# Reading a nanobody interface on an acylphosphatase

The starting design is a 126-residue nanobody that sits against a helix and a strand of its target, an acylphosphatase from a Flavobacteriales bacterium. All structures and binding changes here come from computation, and none has been observed in an experiment.

Target sequence: MKKYPKQLNIRIFGKVQGVWFRKSVKEQALRIGITGIVMNEPDGSVFIVAKGTEAQLDEFISYCSKGPELAEVKNIHIEEEEVKSFDGFQIIRD

Starting nanobody: EVQLVESGGGLVQPGGSLRLSCAASGRPLSRYDMAWFRQAPGQEREFVAGIPRFLNVTLYADSVRGRFTNSRDNSKNTLYLQMNSLRAEDTAVYYCAAHGGSTLYIGVEPEKYDYWGQGTLVTVSS

Modelled complex:
């Protein structure tokens, strides 16, 4: 319905680290037109900040709910946040 | 407080289809992350599919991915589960459940869901 961008903070739990999840997420984000970041968290989750239109976010999160072949997604937490500016889509390492 | 009532269960042959409904009352369904769980005799409750509020995305259990389709109709205040290519292992009581917390949640943990229906029995048998 609305066509302006939203920002979602997404935390994904399961077998999601060490399975190419971050790289796959970045590739899909760039293909769809999502900007933001992805990073591994110490608790074993993958954290994503994703900015895009509602249609872009639906497509993107649909991918993330499956993940790459070796991934196993068990739980997803989503929180809407105020829209920020991002330079493309980046993997963040700590 | 939302009340949830499942319907549409029954006896079906392997390979057949059923459509389950979860009618909500008391509160709008659009205010909740919704999920289907199932419980076979002697088993723990198992996540089947979940759909967060505000998004058109479903997380499916691997055992049903590609065979089941979860959908929400807010105008009818009803959640649907279309079950195709049914198998004997799909036999269970199916429950719908709702999560109303401030952070959206879809996932396998039954304790995250605050409201539950009474269930509808699906039997897949030749």
């Amino acid at each position: 319905m609305k066509k302006y961008p939203k920002q979602l903070n997404i935390r994904i739990f399961g077998k999601v680290q060490g399975v190419w999840f971050r790289k796959s997420v970045k590739e899909q984000a760039l293909r769809i037109g999502i900007t933001g970041i992805v990073m591994n968290e110490p608790d074993g989750s993958v954290f994503i900040v994703a900015k895009g239109t509602e249609a872009q976010l639906d497509e993107f999160i649909s991918y993330c709910s499956k993940g790459p072949e070796l991934a196993e997604v068990k739980n997803i937490h989503i929180e809407e946040e105020e829209v920020k500016s991002f330079d493309g889509f980046q993997i963040i390492r700590d | 407080e939302v009340q949830l009532v499942e319907s549409g269960g029954g006896l079906v042959q392997p390979g057949g289809s059923l459509r389950l409904s979860c009618a909500a009352s008391g509160r709008p369904l659009s205010r909740y992350d919704m999920a289907w769980f199932r419980q076979a005799p002697g088993q723990e409750r198992e996540f089947v599919a979940g759909i967060p509020r505000f998004l058109n995305v479903t997380l499916y259990a691997d055992s049903v991915r590609g065979r089941f389709t979860n959908s929400r109709d807010n105008s009818k205040n009803t959640l649907y589960l279309q079950m195709n290519s049914l198998r004997a292992e799909d036999t269970a009581v199916y429950y719908c459940a709702a999560h109303g917390g401030s952070t959206l949640y879809i996932g396998v943990e039954p304790e995250k869901y605050d409201y539950w229906g009474q269930g509808t029995l699906v039997t897949v048998s030749s």

Residues are numbered sequentially along each chain, not by an antibody scheme. The nanobody's CDR3 runs alongside the target strand, where L104, I106 and V108 form backbone hydrogen bonds with the target's I78, I76 and K74, respectively. Between them, Y105 hydrogen-bonds to the target's N75 and lies against N75 and H77.

CDR2 covers the helix. Its V57 rests on the target's D58, I61 and S62, while L59 spans S65 on the helix and V73 on the strand. Each step below mutates the working design, the best one so far, and is compared with it.

## CDR2 near the target's L8

The first step, L55F, leaves predicted binding about the same. The nanobody's leucine touches the target's L8, and phenylalanine extends that contact to I61 and I78. Meanwhile, CDR3's I106 loses its packing against the target's I76, so the gain may be offset by the loss. The working design keeps L55.

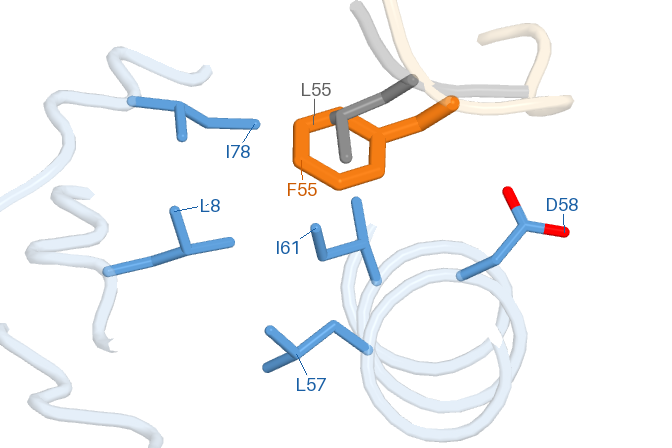
L55F beside the target's L8, I61 and I78, with the old side chain in gray, the new one in orange and target residues in blue. The close-ups each come from a single predicted structure, whose polar contacts are dashed; the description keeps to bonds found in a majority of the models.

## CDR3 along the strand

V108E is predicted to improve binding. Like valine, the glutamate pairs its backbone with the target's K74, packs against that lysine and makes a backbone hydrogen bond to N75. Elsewhere, the nanobody's L59 gains contact with the target's I76. A negative charge beside a lysine is a plausible advantage, although no salt bridge appears in this model. E108 joins the working design.

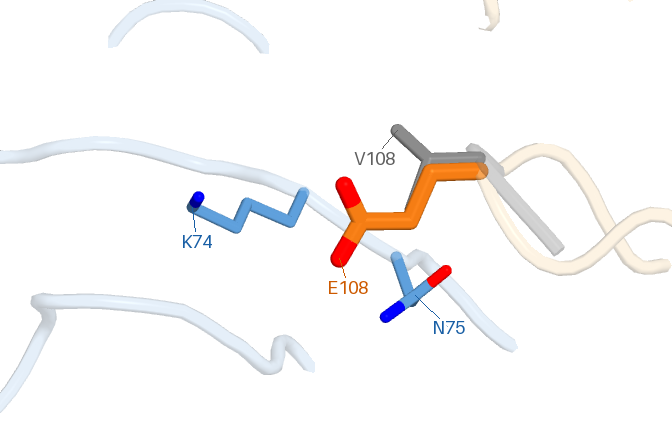
V108E with the target's K74 and N75.

Reversing that charge with E108R is expected to hurt badly. Arginine still lies against the target's K74 and keeps the bond to N75, but the backbone pairing with K74 is gone, as is L59's contact with I76. Repulsion between the positive side chains may be pushing this end of the loop out of position.

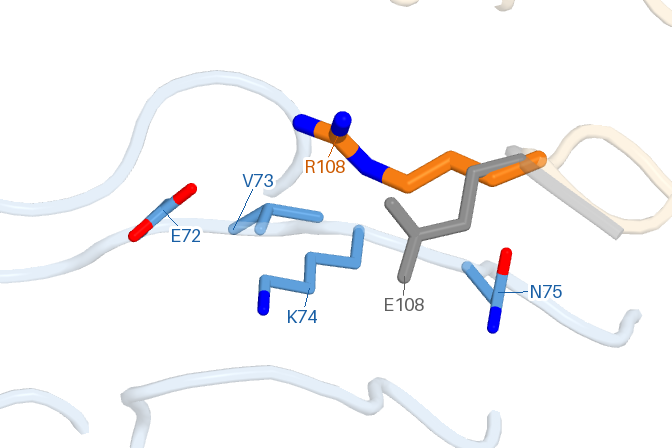
E108R alongside the target's E72, V73, K74 and N75.

T103F underperforms in silico. The nanobody's threonine only grazes the target's H77, I78 and E79, whereas phenylalanine packs against E79. L59 again loses contact with the target's I76. The ring may be too bulky for this spot, and its new contact is not enough to displace T103 from the working design.

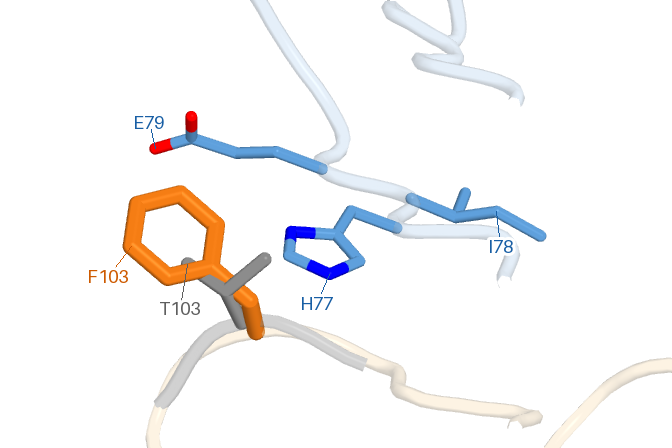
T103F near the target's H77, I78 and E79.

With Y105L, predicted binding is much weaker. Leucine keeps tyrosine's contact with the target's H77 but neither packs on N75 nor hydrogen-bonds to it. The nanobody's T103 picks up the target's E79 and its E109 picks up N75, while V57 and L59 lose D58 and I76, respectively. Tyrosine's broad ring and polar tip seem hard to replace.

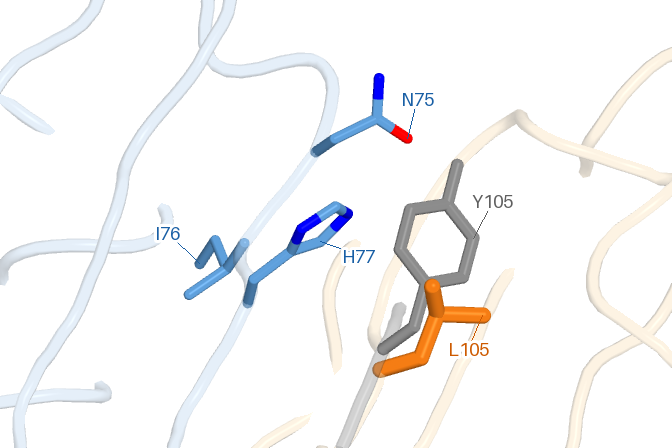
Y105L opposite the target's N75, I76 and H77.

E108A is predicted to impair binding severely. Alanine retains the backbone bond to the target's N75 but loses both the packing and the backbone pairing with K74. Since alanine is uncharged, repulsion cannot be the explanation here. Both alanine and arginine lose the pairing that valine and glutamate keep, suggesting that the side chain helps hold the backbone in place.

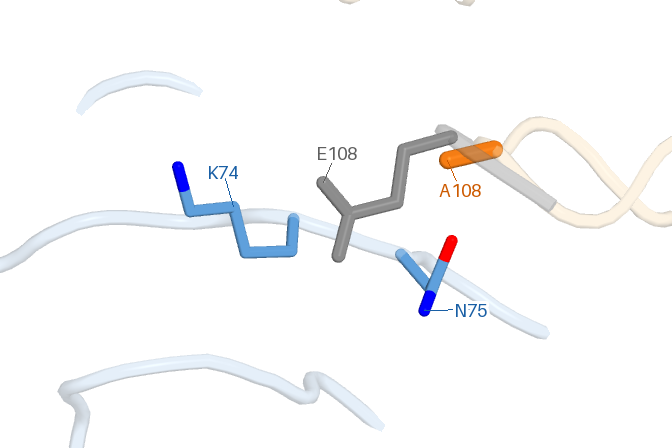
E108A beside the target's K74 and N75.

## The loops on either side of the strand

The next step combines L59K and Y105R, and it underperforms by a wide margin in silico. No reliable pose emerges, so the new contacts are unknown. In the working design, L59 touches the target's S65, V73 and I76, and Y105 covers N75 and H77. Positive charges may suit these sites poorly, but the effects of the two mutations cannot be separated.

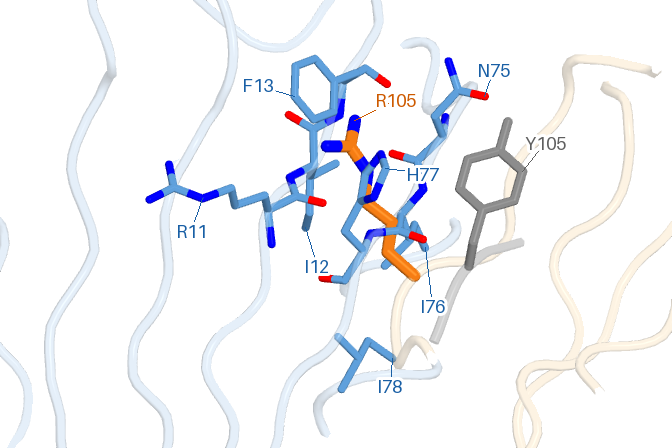
Y105R, with the variant laid onto the earlier design's pose, near the target's R11, F13 and N75 through I78.

Together, L104F and G107A are expected to hurt greatly. Here too, the model cannot place the nanobody with confidence. Beforehand, L104 pairs with and packs against the target's I78, while G107 skims K74 and N75. A larger ring could crowd the strand, or replacing glycine could restrict a backbone shape that the loop needs. The working design stays as it is.

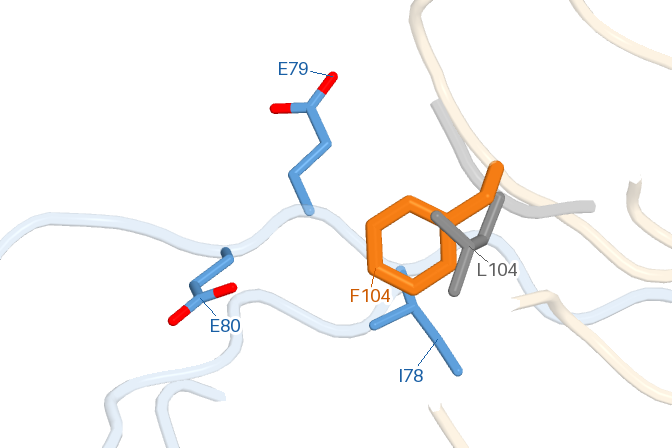
L104F with the target's I78, E79 and E80.

T103I with L104I outperforms the working design in silico. I103 packs against the target's E79, which threonine hardly reached, and I104 preserves leucine's backbone bond and packing with I78. L59 loses the target's I76, so that contact is evidently dispensable.

Isoleucine branches close to the backbone and favors extended strands, which may suit this stretch. Phenylalanine at 103 also reached E79 yet fared worse, so shape probably matters more than contact alone. Both mutations are carried forward, and neither can take the credit by itself.

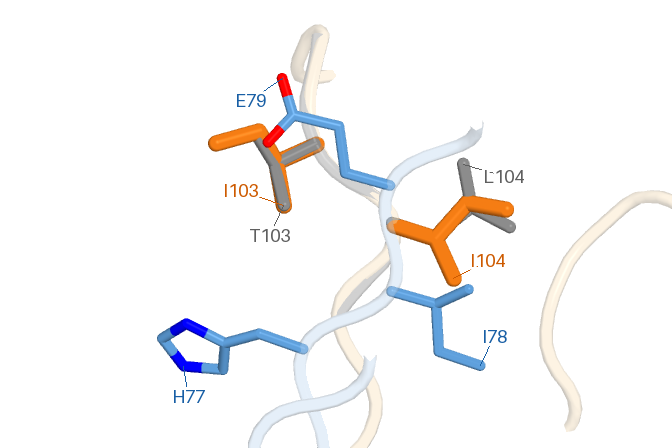
L104I and T103I against the target's H77, I78 and E79.

Predicted binding falls sharply with F54Y and L59Y, a pair that yields no trustworthy pose. In the working design, F54 only brushes the target's E54, while L59 fits against S65 and V73. Tyrosine may be too large for the space between helix and strand, though the added hydroxyl at position 54 could also contribute.

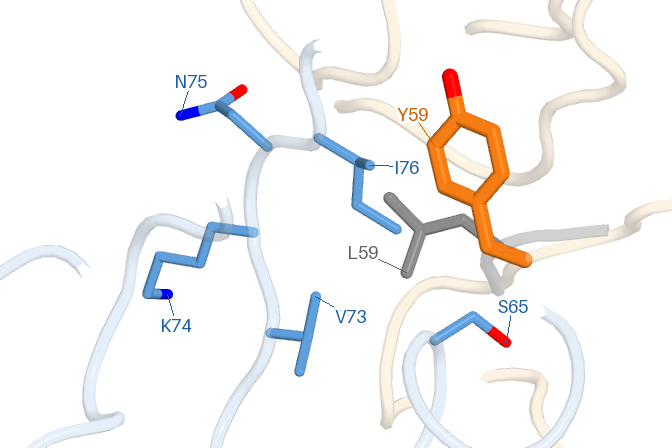
L59Y, with the variant laid onto the earlier design's pose, near the target's S65 and V73 through I76.

F54I on its own is expected to help. Where phenylalanine had little contact beyond a brush with the target's E54, isoleucine packs against L8. The neighboring nanobody residue L55 also gains contact with the target's D58. A compact hydrophobic side chain apparently lets this part of CDR2 settle more closely, and I54 enters the working design.

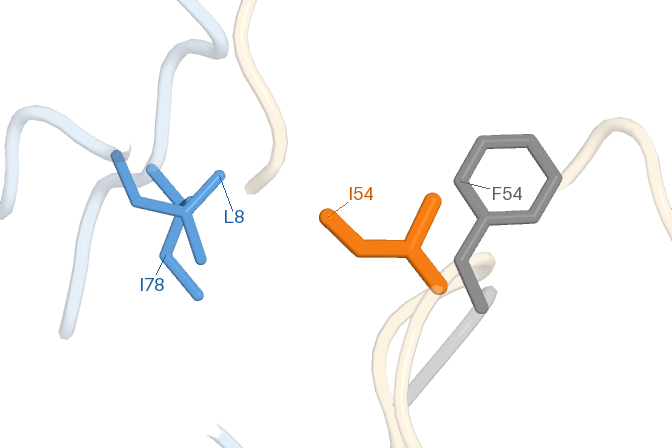
F54I with the target's L8 and I78.

## Around the target's N75 and V73

Y105L, now made in the updated working design, is again predicted to impair binding heavily. Leucine holds on to the target's H77 and gives up the hydrogen bond and packing with N75. The nanobody's E108 gains a salt bridge to K74 and its E109 packs on N75, but these do not compensate. The same outcome in two backgrounds strengthens the case for tyrosine.

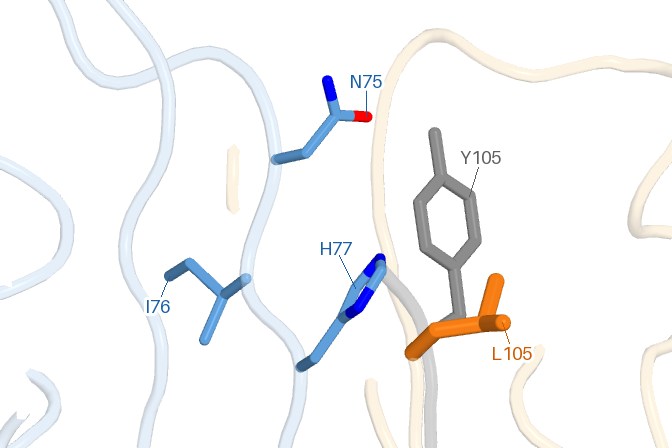
Y105L in the updated design, facing the target's N75, I76 and H77.

L59H gives weaker predicted binding. Leucine simply packs against the target's S65 and V73. Histidine hydrogen-bonds to the backbone of both and to the S65 side chain, and it packs on V73 and I76. The richer contacts do not explain the result. Possibly the new bonds fail to repay the cost of taking polar groups out of water, or the ring fits awkwardly.

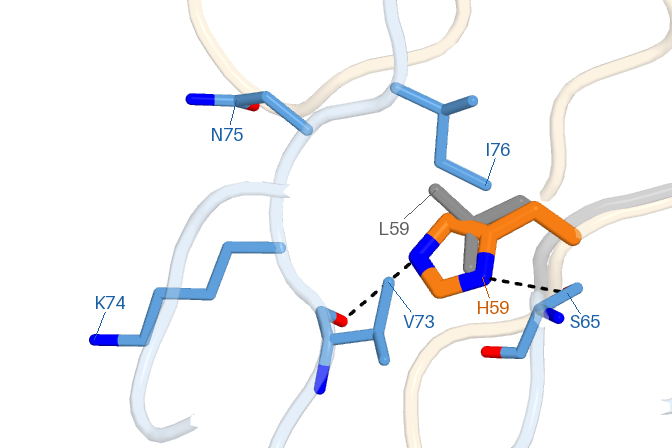
L59H among the target's S65, V73, K74, N75 and I76.

A nonpolar ring at the same position, L59F, underperforms markedly in silico. Phenylalanine keeps the target's S65 but trades V73 for I76, and the nanobody's I106 loses its own packing on I76. The ring may be intruding on space that CDR3 needs. Together with histidine, this points to leucine's size and shape as the better fit, and L59 stays.

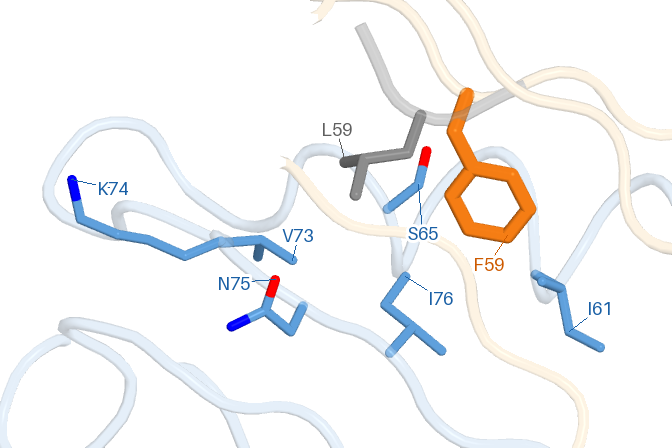
L59F near the target's I61, S65, V73 and I76.

The pair Y105N and K112L is expected to hurt. Asparagine hydrogen-bonds to and packs on the target's H77 but abandons tyrosine's contacts with N75. Position 112 remains peripheral, grazing N75 instead of H77. The nanobody's P52 gains contact with the target's I78, while E108 loses its backbone bond to N75. A looser hold on N75 would echo Y105L, although K112L may share the blame.

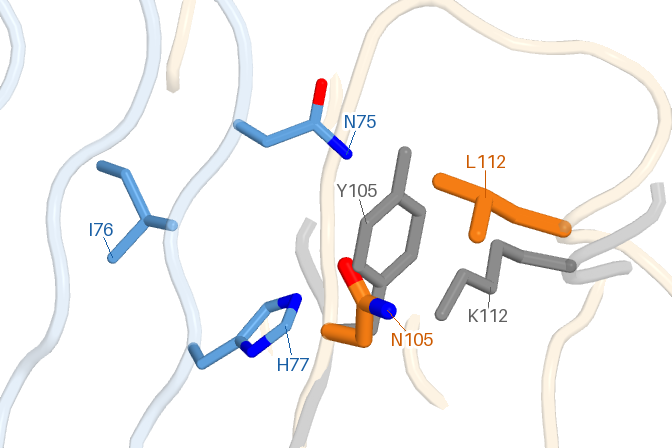
Y105N and K112L around the target's N75, I76 and H77.

E109D makes no appreciable difference to predicted binding. Glutamate and the shorter aspartate carry the same charge, and each makes only glancing contact with the target's N75. There seems to be little at stake in this swap, and the working design keeps E109.

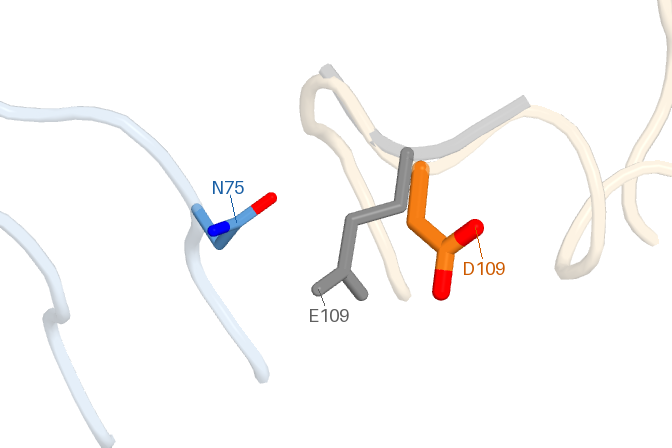
E109D next to the target's N75.

## The assembled interface

The best design overall carries F54I, T103I, L104I and V108E. Its predicted binding is much stronger than that of the starting design, and its interface is modelled with confidence.

Final nanobody: EVQLVESGGGLVQPGGSLRLSCAASGRPLSRYDMAWFRQAPGQEREFVAGIPRILNVTLYADSVRGRFTNSRDNSKNTLYLQMNSLRAEDTAVYYCAAHGGSIIYIGEEPEKYDYWGQGTLVTVSS

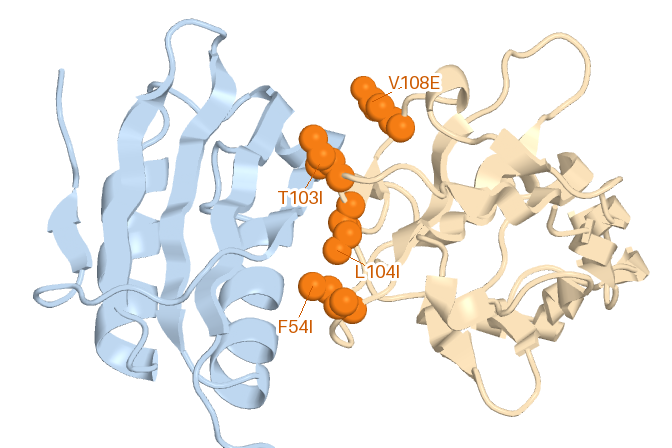
The final complex, with the target in pale blue, the nanobody in pale orange and side chains that differ from the start as orange spheres.

## What this target wants

The predictions favor a CDR3 that pairs with the target strand, with nanobody positions 104, 106 and 108 bonded to the backbone of I78, I76 and K74. Isoleucines at 103 and 104 do well as a pair, with I103 lying against H77 and E79. Position 105 favors tyrosine, which covers both N75 and H77, and position 108 favors glutamate beside K74.

In CDR2, the predictions favor moderately sized aliphatic side chains: I54 on the target's L8, L55 and V57 against the helix, and L59 spanning S65 and V73. The backbone bond from N56 to the target's D58 and the contact of framework R65 with the target's K66 persist, but neither position is tested.

The changes to avoid, by these predictions, are rings at 59, phenylalanine at 103, arginine or alanine at 108, and substitutions at 105 that let go of N75. Extra contacts alone are a poor guide on this surface, where the favored side chains add to the fit while leaving the strand pairing intact.